# Designing a minibinder for an alphaproteobacterial oxidoreductase

The target is an oxidoreductase from Alphaproteobacteria, or possibly one domain of it.

Target sequence: MPLVKGNHVVDDEFVALADEDSIPDRGGILISAARFLADPDGILARDGKVGVIWPNNRDLDDLVPCLSQLAVVGLVFPTFKDGRAYSQARILRERYAYRGELRATGQVLRDQFVFMLRAGFDTFSVKKDSDAEAFAGVAKRYSVFYQPTGDGRVPAFRRRLGFNIAGANP

Starting binder sequence: QNKRDVFLHKLQTIFYILQKEEGLDPDIAMEKVMDIYEDFRDYDDDDFDEFSEEELESMIKNAYDNLNR

The predicted pose of the binder on its target:
């Protein structure tokens, strides 16, 4: 699967393992949360980087003690409408200060790129090479996107859409 | 300058408003934003270029209002 990092399609240095696959002696691996949690000390003692794919319906509590030892945390979008990974990403970055690679996986659309980037995702696993190139193209244009936080443009746009505390349309 | 980017920026603003002004958790706010986005998912860049910014805001408002019915 193509991987987008920054504004480039890159080679993925991690091997994604199914639960029945043998864990190689060396090299970077991506494994399921269930497999990791069955033997975290054994997996982390291995010579090689470890990444975990964490399902969007599982609490982060069991992951937190190992965060400093994980090179990758992958979060899952089962469908593009499912927002739970956005909450997980914010918790990992803001509450737990995770500094490793935060990877968006599953149904990842190029139109979601800026949402995901602002949530703290820094890599994007996409299914098709053409989508990966389009996704990277959005990254190149990111500097032209207006950030909605901390300036006066948000209040004017909000009034035009009718969002306010009282619910009244101006 | 790309009308798709203008549209997506307006959705990002809605996502911000839902969280900061209405106090929604990110997962709920994103679900609402993506429900709006779904009405536009099949438009290509040429389709977006046919809309004025004012038309895009009206279409977004209509989609948002339909979520609240």
């Amino acid at each position: 699967m193509p991987l987008v990092k920054g504004n480039h399609v890159v080679d993925d240095e991690f091997v994604a393992l199914a639960d029945e696959d043998s864990i190689p002696d060396r090299g970077g691996i991506l494994i399921s949360a269930a497999r990791f949690l069955a033997d975290p000390d054994g997996i982390l003692a291995r010579d090689g980087k470890v990444g975990v794919i964490w399902p969007n319906n599982r609490d982060l509590d069991d992951l937190v003690p190992c965060l400093s030892q994980l090179a990758v945390v992958g979060l899952v979008f089962p469908t593009f409408k499912d927002g739970r990974a956005y909450s997980q990403a914010r918790i990992l970055r803001e509450r737990y200060a995770y500094r490793g690679e935060l990877r968006a996986t599953g149904q990842v659309l190029r139109d979601q790129f800026v949402f995901m980037l602002r949530a703290g995702f820094d890599t994007f696993s996409v299914k098709k090479d053409s989508d990966a190139e389009a996704f990277a193209g959005v990254a190149k244009r990111y500097s032209v996107f207006y950030q909605p936080t901390g300036d006066g443009r948000v209040p004017a746009f909000r009034r035009r859409l009718g969002f306010n505390i009282a619910g009244a349309n101006p | 300058q790309n009308k798709r980017d203008v549209f997506l920026h307006k959705l990002q603003t809605i996502f911000y408003i839902l969280q900061k002004e209405e106090g929604l958790d990110p997962d709920i706010a994103m679900e609402k934003v993506m429900d709006i986005y779904e009405d536009f998912r099949d438009y290509d860049d040429d389709d977006f270029d046919e809309f004025s910014e004012e038309e895009l805001e009206s279409m977004i408002k209509n989609a948002y209002d339909n979520l609240n019915r």

All structures here, and all verdicts on whether a mutation strengthens, weakens or maintains binding, come from computation rather than measurement.

## Helix 1 and the target's C-terminal stretch

What does I14L, in the binder's first helix, do to the starting design? It is predicted to be neutral and is not kept. Isoleucine lies against target L161 and F163, whereas leucine finds no lasting partner. The binder shifts, and its K10 and T13 leave target F157, so this patch seems to tolerate some rearrangement.

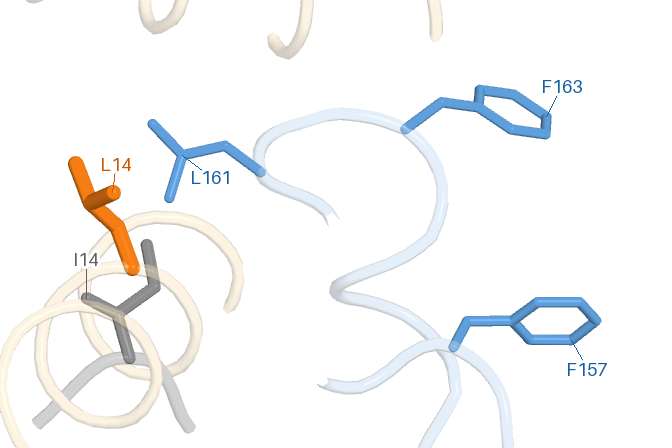
Binder mutation I14L near target F157, L161 and F163, with the old side chain gray, the new one orange and target residues blue. Throughout, dashed lines are the polar contacts of just the one model drawn; the text goes by what most predictions agree on, which may be fewer bonds.

How does E21Q, farther along that helix, compare with the start? Predicted affinity is about the same, so E21 stays. The glutamate only grazes target R158 and I165, and glutamine makes no persistent contact. There was probably little interaction to lose.

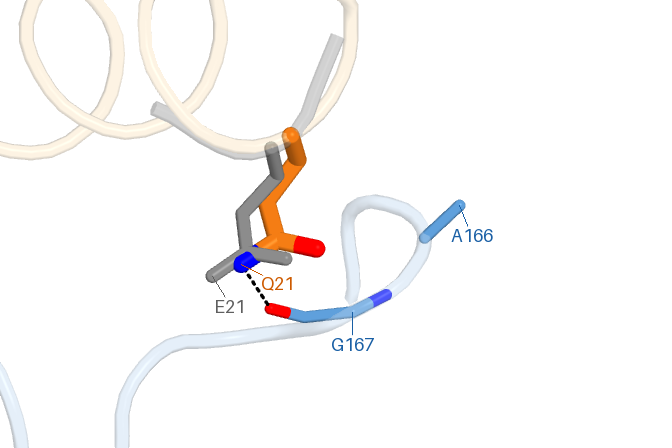
Binder mutation E21Q near target A166 and G167.

## Polar positions across the binding face

What follows from D35Q in binder helix 2? It is computed to be strongly unfavorable and is dropped. Aspartate forms a salt bridge with target K81, which uncharged glutamine cannot do. The variant has no reliably modelled binding position, however, so the cause is uncertain.

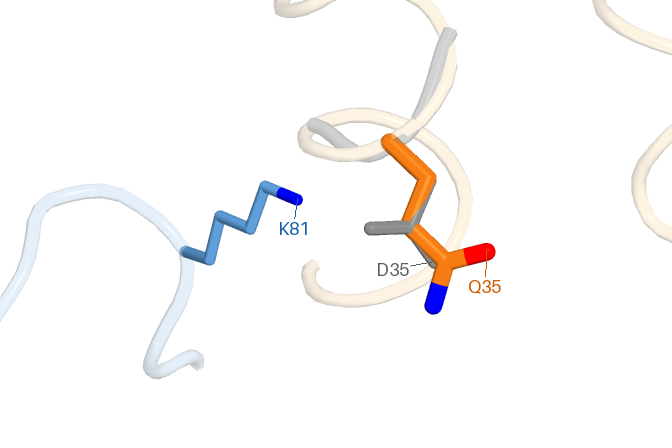
Binder mutation D35Q beside target K81.

How does the binder fare with Q12E in helix 1 and D35T in helix 2 together? The pair is predicted to be beneficial, and this variant becomes the current lead. Q12 rests on target V114 and F115 and hydrogen-bonds to R118. Glutamate keeps the F115 contact and forms a salt bridge with R118, a plausible source of the gain, though neither mutation is tested alone. T35 only brushes target K81, so losing the salt bridge at position 35 cannot by itself explain the D35Q result.

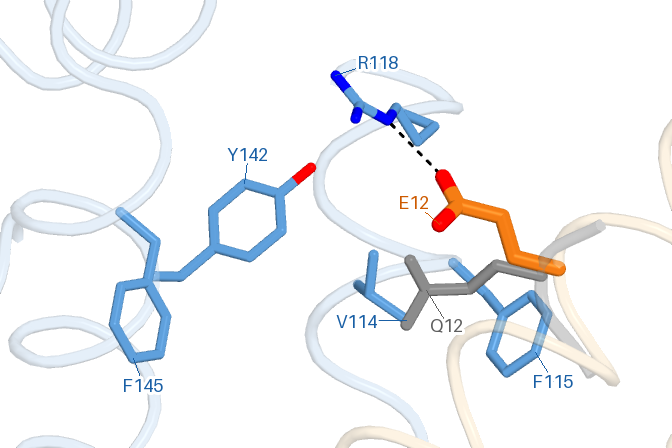
Binder mutation Q12E among target V114, F115, R118, Y142 and F145.

What happens when the current lead takes D45Y in helix 3? Predicted affinity is much lower, and D45 is retained. The aspartate pairs with target R110, while tyrosine has no consistent partner. Giving up that charge pair is the likely cost, and a new hydrogen bond from binder E12 to target Y146 does not appear to repay it.

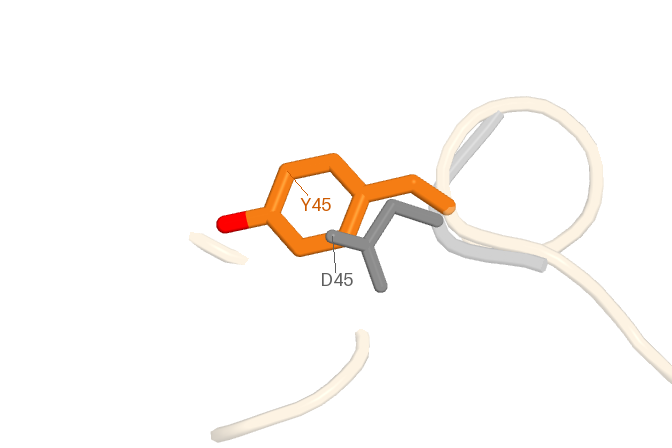
Binder mutation D45Y, with no target residue near enough to be drawn.

What is the effect of E12A in helix 1? It is expected to hurt badly and is discarded. Glutamate both leans on target F115 and pairs with R118, whereas the alanine variant cannot be placed on the target with confidence. Glutamine also reached both residues, which suggests that this position needs a long side chain with a polar tip.

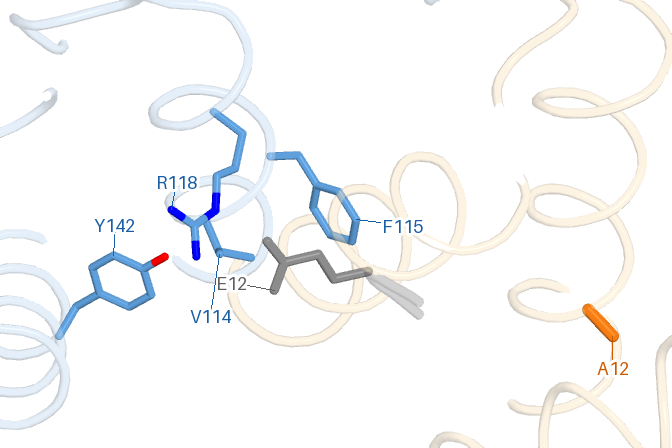
Binder mutation E12A near target V114, F115, R118 and Y142.

Where does Q19E, late in helix 1, leave the design? It is computed to be favorable and joins Q12E and D35T in the current lead. A hydrogen bond to target R90 becomes a salt bridge, so adding a complementary charge without changing size probably accounts for the gain. Other contacts move too: binder T13 and E57 hydrogen-bond to the target backbone at R159 and G162, while binder F15 leaves target F115.

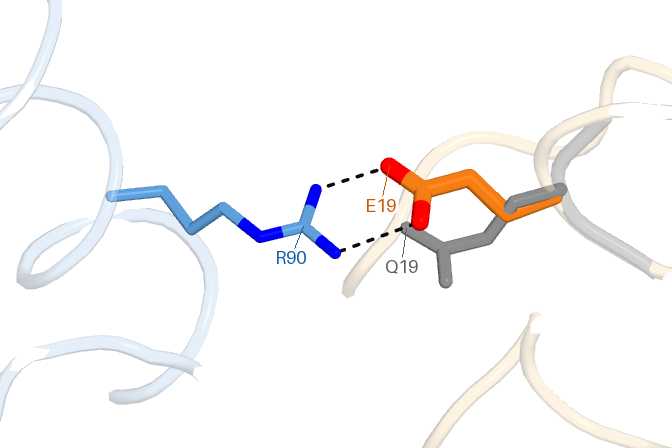
Binder mutation Q19E beside target R90.

## The end of helix 1 and helix 4

Does L18F in helix 1 change anything? It is predicted to be neutral and is not adopted. Leucine touches target I165, and the larger phenylalanine settles against no target residue. That hydrophobic contact seems to contribute little.

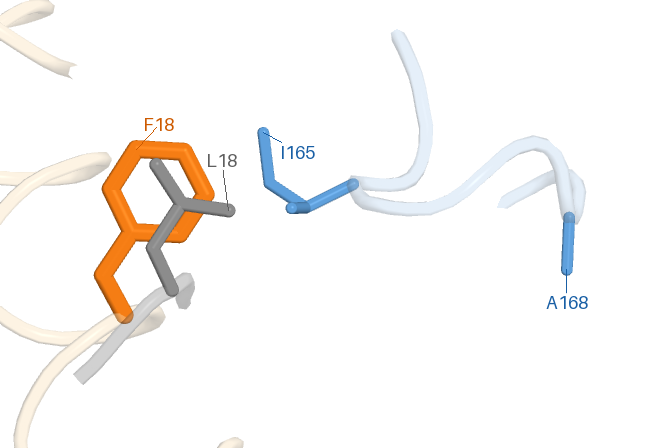
Binder mutation L18F near target I165 and A168.

What comes of combining E19R in helix 1 with E57V in helix 4? The combination is predicted to be strongly deleterious, so both glutamates stay. R19 puts a positive charge beside target R90, where there had been a salt bridge. E57 hydrogen-bonds to the backbone of target G162 and contacts F163, while valine merely rests on G162. Repulsion at R90 would fit the Q19E result, but either mutation could be responsible.

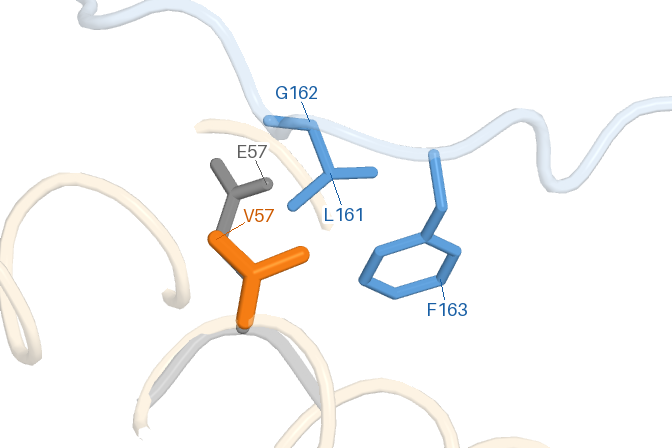
Binder mutation E57V near target L161, G162 and F163.

## Helix 2 and the face around target Y86

How does P26Y, near the start of helix 2, affect the design? Predicted affinity is higher, and Y26 is carried into the current lead. Proline makes only glancing contact with target S87 and R90, whereas tyrosine lies against Y86, S87 and R90. Covering more of this surface probably explains the gain. Charge pairs also change: binder E21 gains a salt bridge with target R158, and binder E19 loses its bridge with R90.

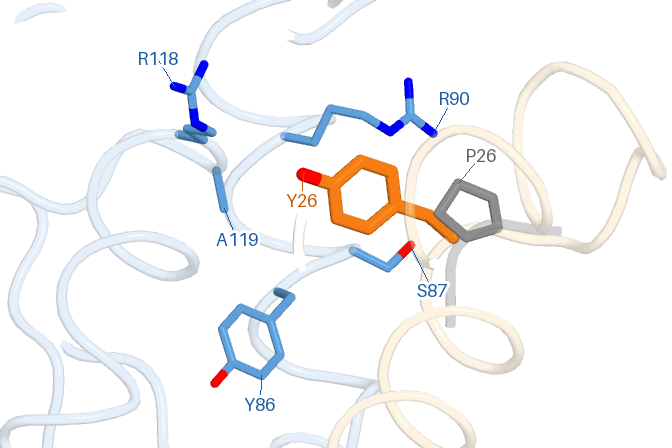
Binder mutation P26Y among target Y86, S87, R90, R118 and A119.

What do L11M in helix 1 and D27Y in helix 2 do together? They are computed to be highly unfavorable, and neither is kept. Methionine sits more fully on target F115 than leucine did, and tyrosine contacts target G83 and R84 just as aspartate did. Removing a negative charge near R84 may be costly, but the contacts give no clear explanation, and the two effects cannot be separated.

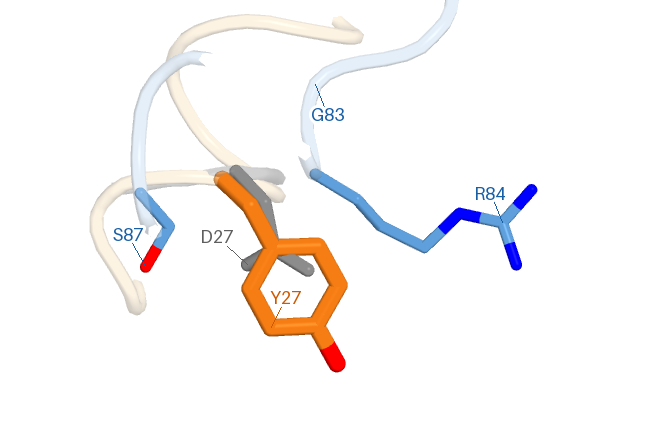
Binder mutation D27Y near target G83, R84 and S87.

What about Y26W in helix 2? Predicted binding is essentially unchanged, so tyrosine stays. Tryptophan keeps the contacts with target Y86, S87 and R90 and extends to R118 and A119. There is room for the larger ring, but its extra reach brings no evident benefit.

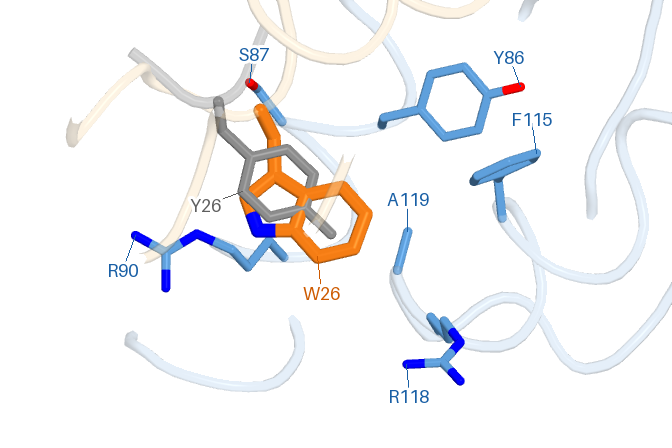
Binder mutation Y26W among target Y86, S87, R90, F115, R118 and A119.

## Both long helices and the target's loops

How does Y16F in helix 1 compare with the current lead? It is predicted to be neutral and is set aside. Tyrosine lies on target G152 and V154, while phenylalanine contacts F157 instead. Neither the hydroxyl nor the exact resting place seems to matter much.

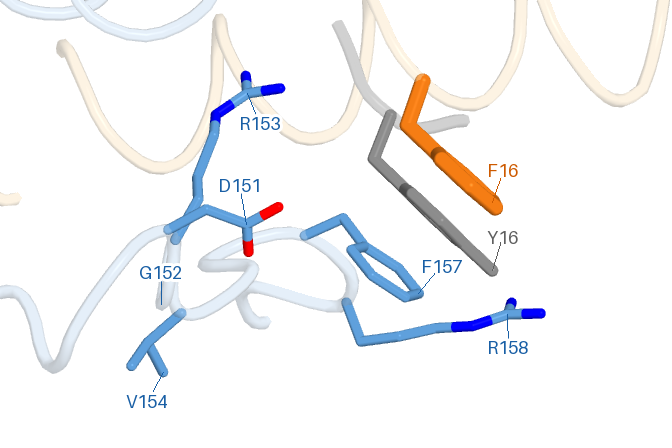
Binder mutation Y16F near target G152, V154 and F157.

What does R41I do in helix 2? It is expected neither to help nor to hurt, and R41 remains. Both side chains press against target F80. Arginine probably serves here through its hydrocarbon stem rather than its charge, so isoleucine can stand in.

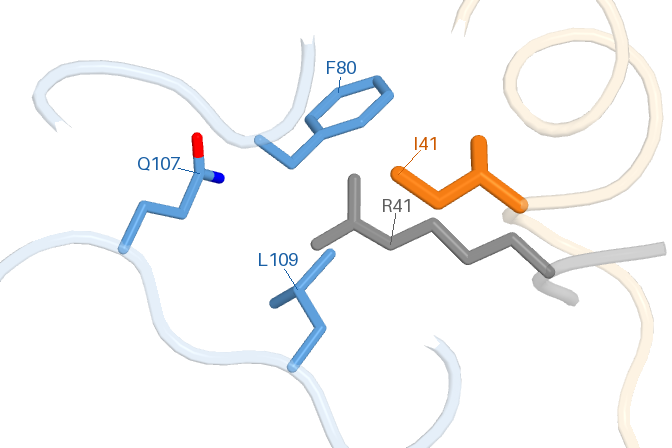
Binder mutation R41I near target F80, Q107 and L109.

What results from Y26L in helix 2? Predicted affinity holds about level, and the current lead stands. Leucine covers target Y86, S87 and R90 as tyrosine does, so an aromatic ring appears unnecessary. Binder E19 regains its salt bridge with target R90, while binder E21 loses the one with R158.

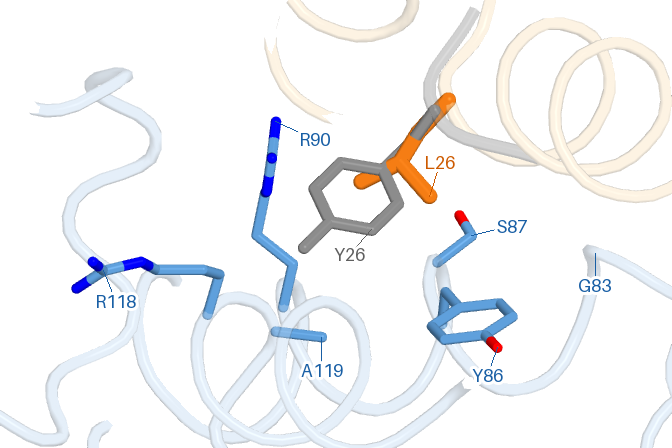
Binder mutation Y26L near target G83, Y86, S87 and R90.

How do K10A and Y16D, both in helix 1, perform as a pair? They are computed to be neutral and are not carried forward. Alanine keeps lysine's contact with target F157 while removing a positive charge near R160. Aspartate trades tyrosine's packing on target G152 and V154 for a salt bridge with R118. The binder also shifts, and its E21 no longer pairs with target R158, so gains and losses may cancel.

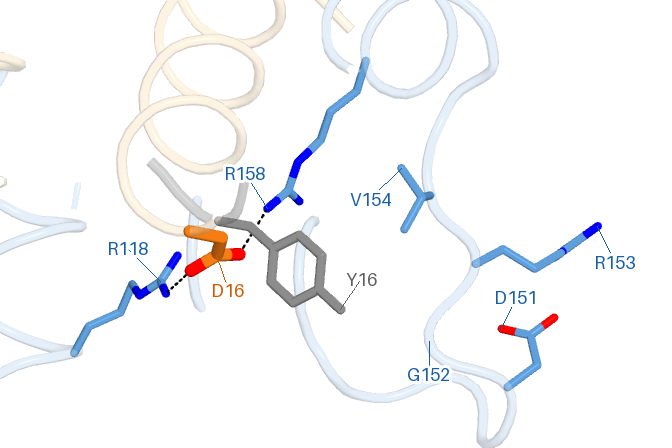
Binder mutation Y16D near target R118, G152, V154 and R158.

What is the outcome of E22V at the end of helix 1? It makes little predicted difference, so E22 stays. Glutamate touches target G167, valine touches A168, and binder L24 picks up target P170. This edge of the interface seems indifferent to the swap of a charged side chain for a nonpolar one.

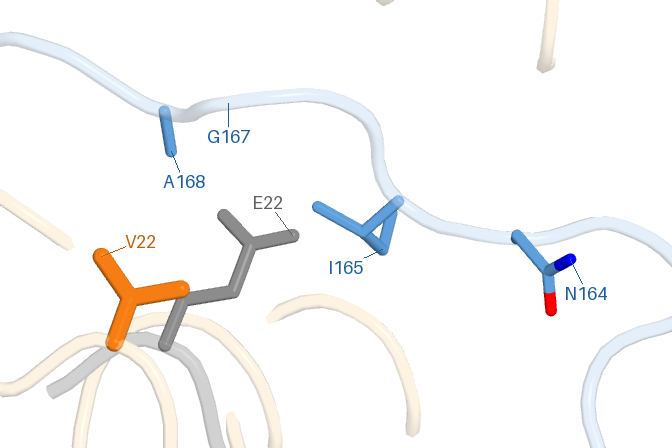
Binder mutation E22V near target N164, I165, G167 and A168.

How does Y26F in helix 2 turn out? It is predicted to be strongly deleterious, and Y26 is retained. Phenylalanine contacts target Y86, R90 and A119 but misses S87, and binder D27 loses target R84. The missing hydroxyl is not a sufficient explanation, since leucine and tryptophan lack it too. Both of those keep the S87 contact, so poorer seating may be involved, though the contacts hardly account for so large a drop.

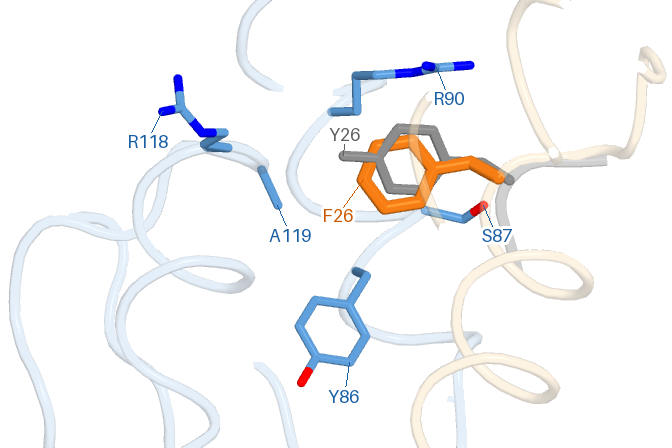
Binder mutation Y26F among target Y86, S87, R90, R118 and A119.

## The complex as a whole

The best design carries Q12E, D35T, Q19E and P26Y. Its predicted affinity is much higher than that of the start, and its interface is modelled with confidence.

Final binder sequence: QNKRDVFLHKLETIFYILEKEEGLDYDIAMEKVMTIYEDFRDYDDDDFDEFSEEELESMIKNAYDNLNR

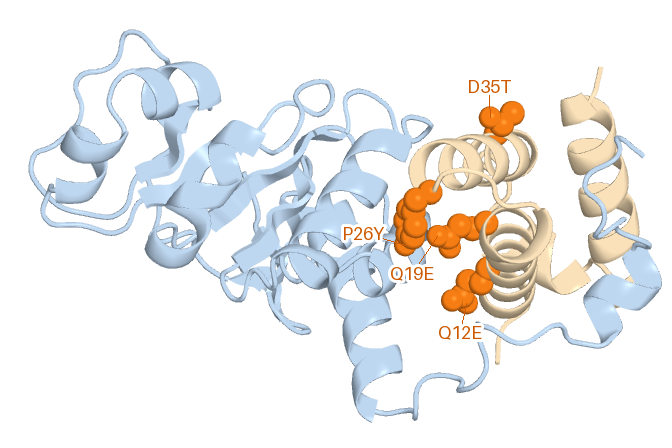
The whole final complex, with the target pale blue, the binder pale orange and the side chains that differ from the start as orange spheres.

The predictions favor a binder that covers the target's aromatic residues and meets its positive charges with acidic side chains. Binder M30, V33, M34 and Y37 form a largely nonpolar face over target F80, Y86 and F115, while binder T13, I14 and Y64 cover target F157 and F163. Of these, only position 14 was varied, so their importance is inferred from the structure.

Among the tested binder positions, 12 favors a long polar side chain, probably best a glutamate, to span target F115 and R118. Position 45 favors aspartate opposite target R110. Glutamate is preferred to glutamine at 19, although its salt bridge to target R90 is absent from the final model. Position 26 favors a side chain that lies across target Y86, S87 and R90, with tyrosine, tryptophan and leucine about equal. Binder positions 14, 16, 18, 21, 22 and 41 tolerate the substitutions tried, with no predicted gain.

The predictions argue against alanine at binder position 12, glutamine at 35, tyrosine at 45 and phenylalanine at 26. They also disfavor E19R with E57V and L11M with D27Y. Every one of these except Y26F removes an acidic side chain, so the binder's negative charges are best changed with caution, especially near the target's arginines.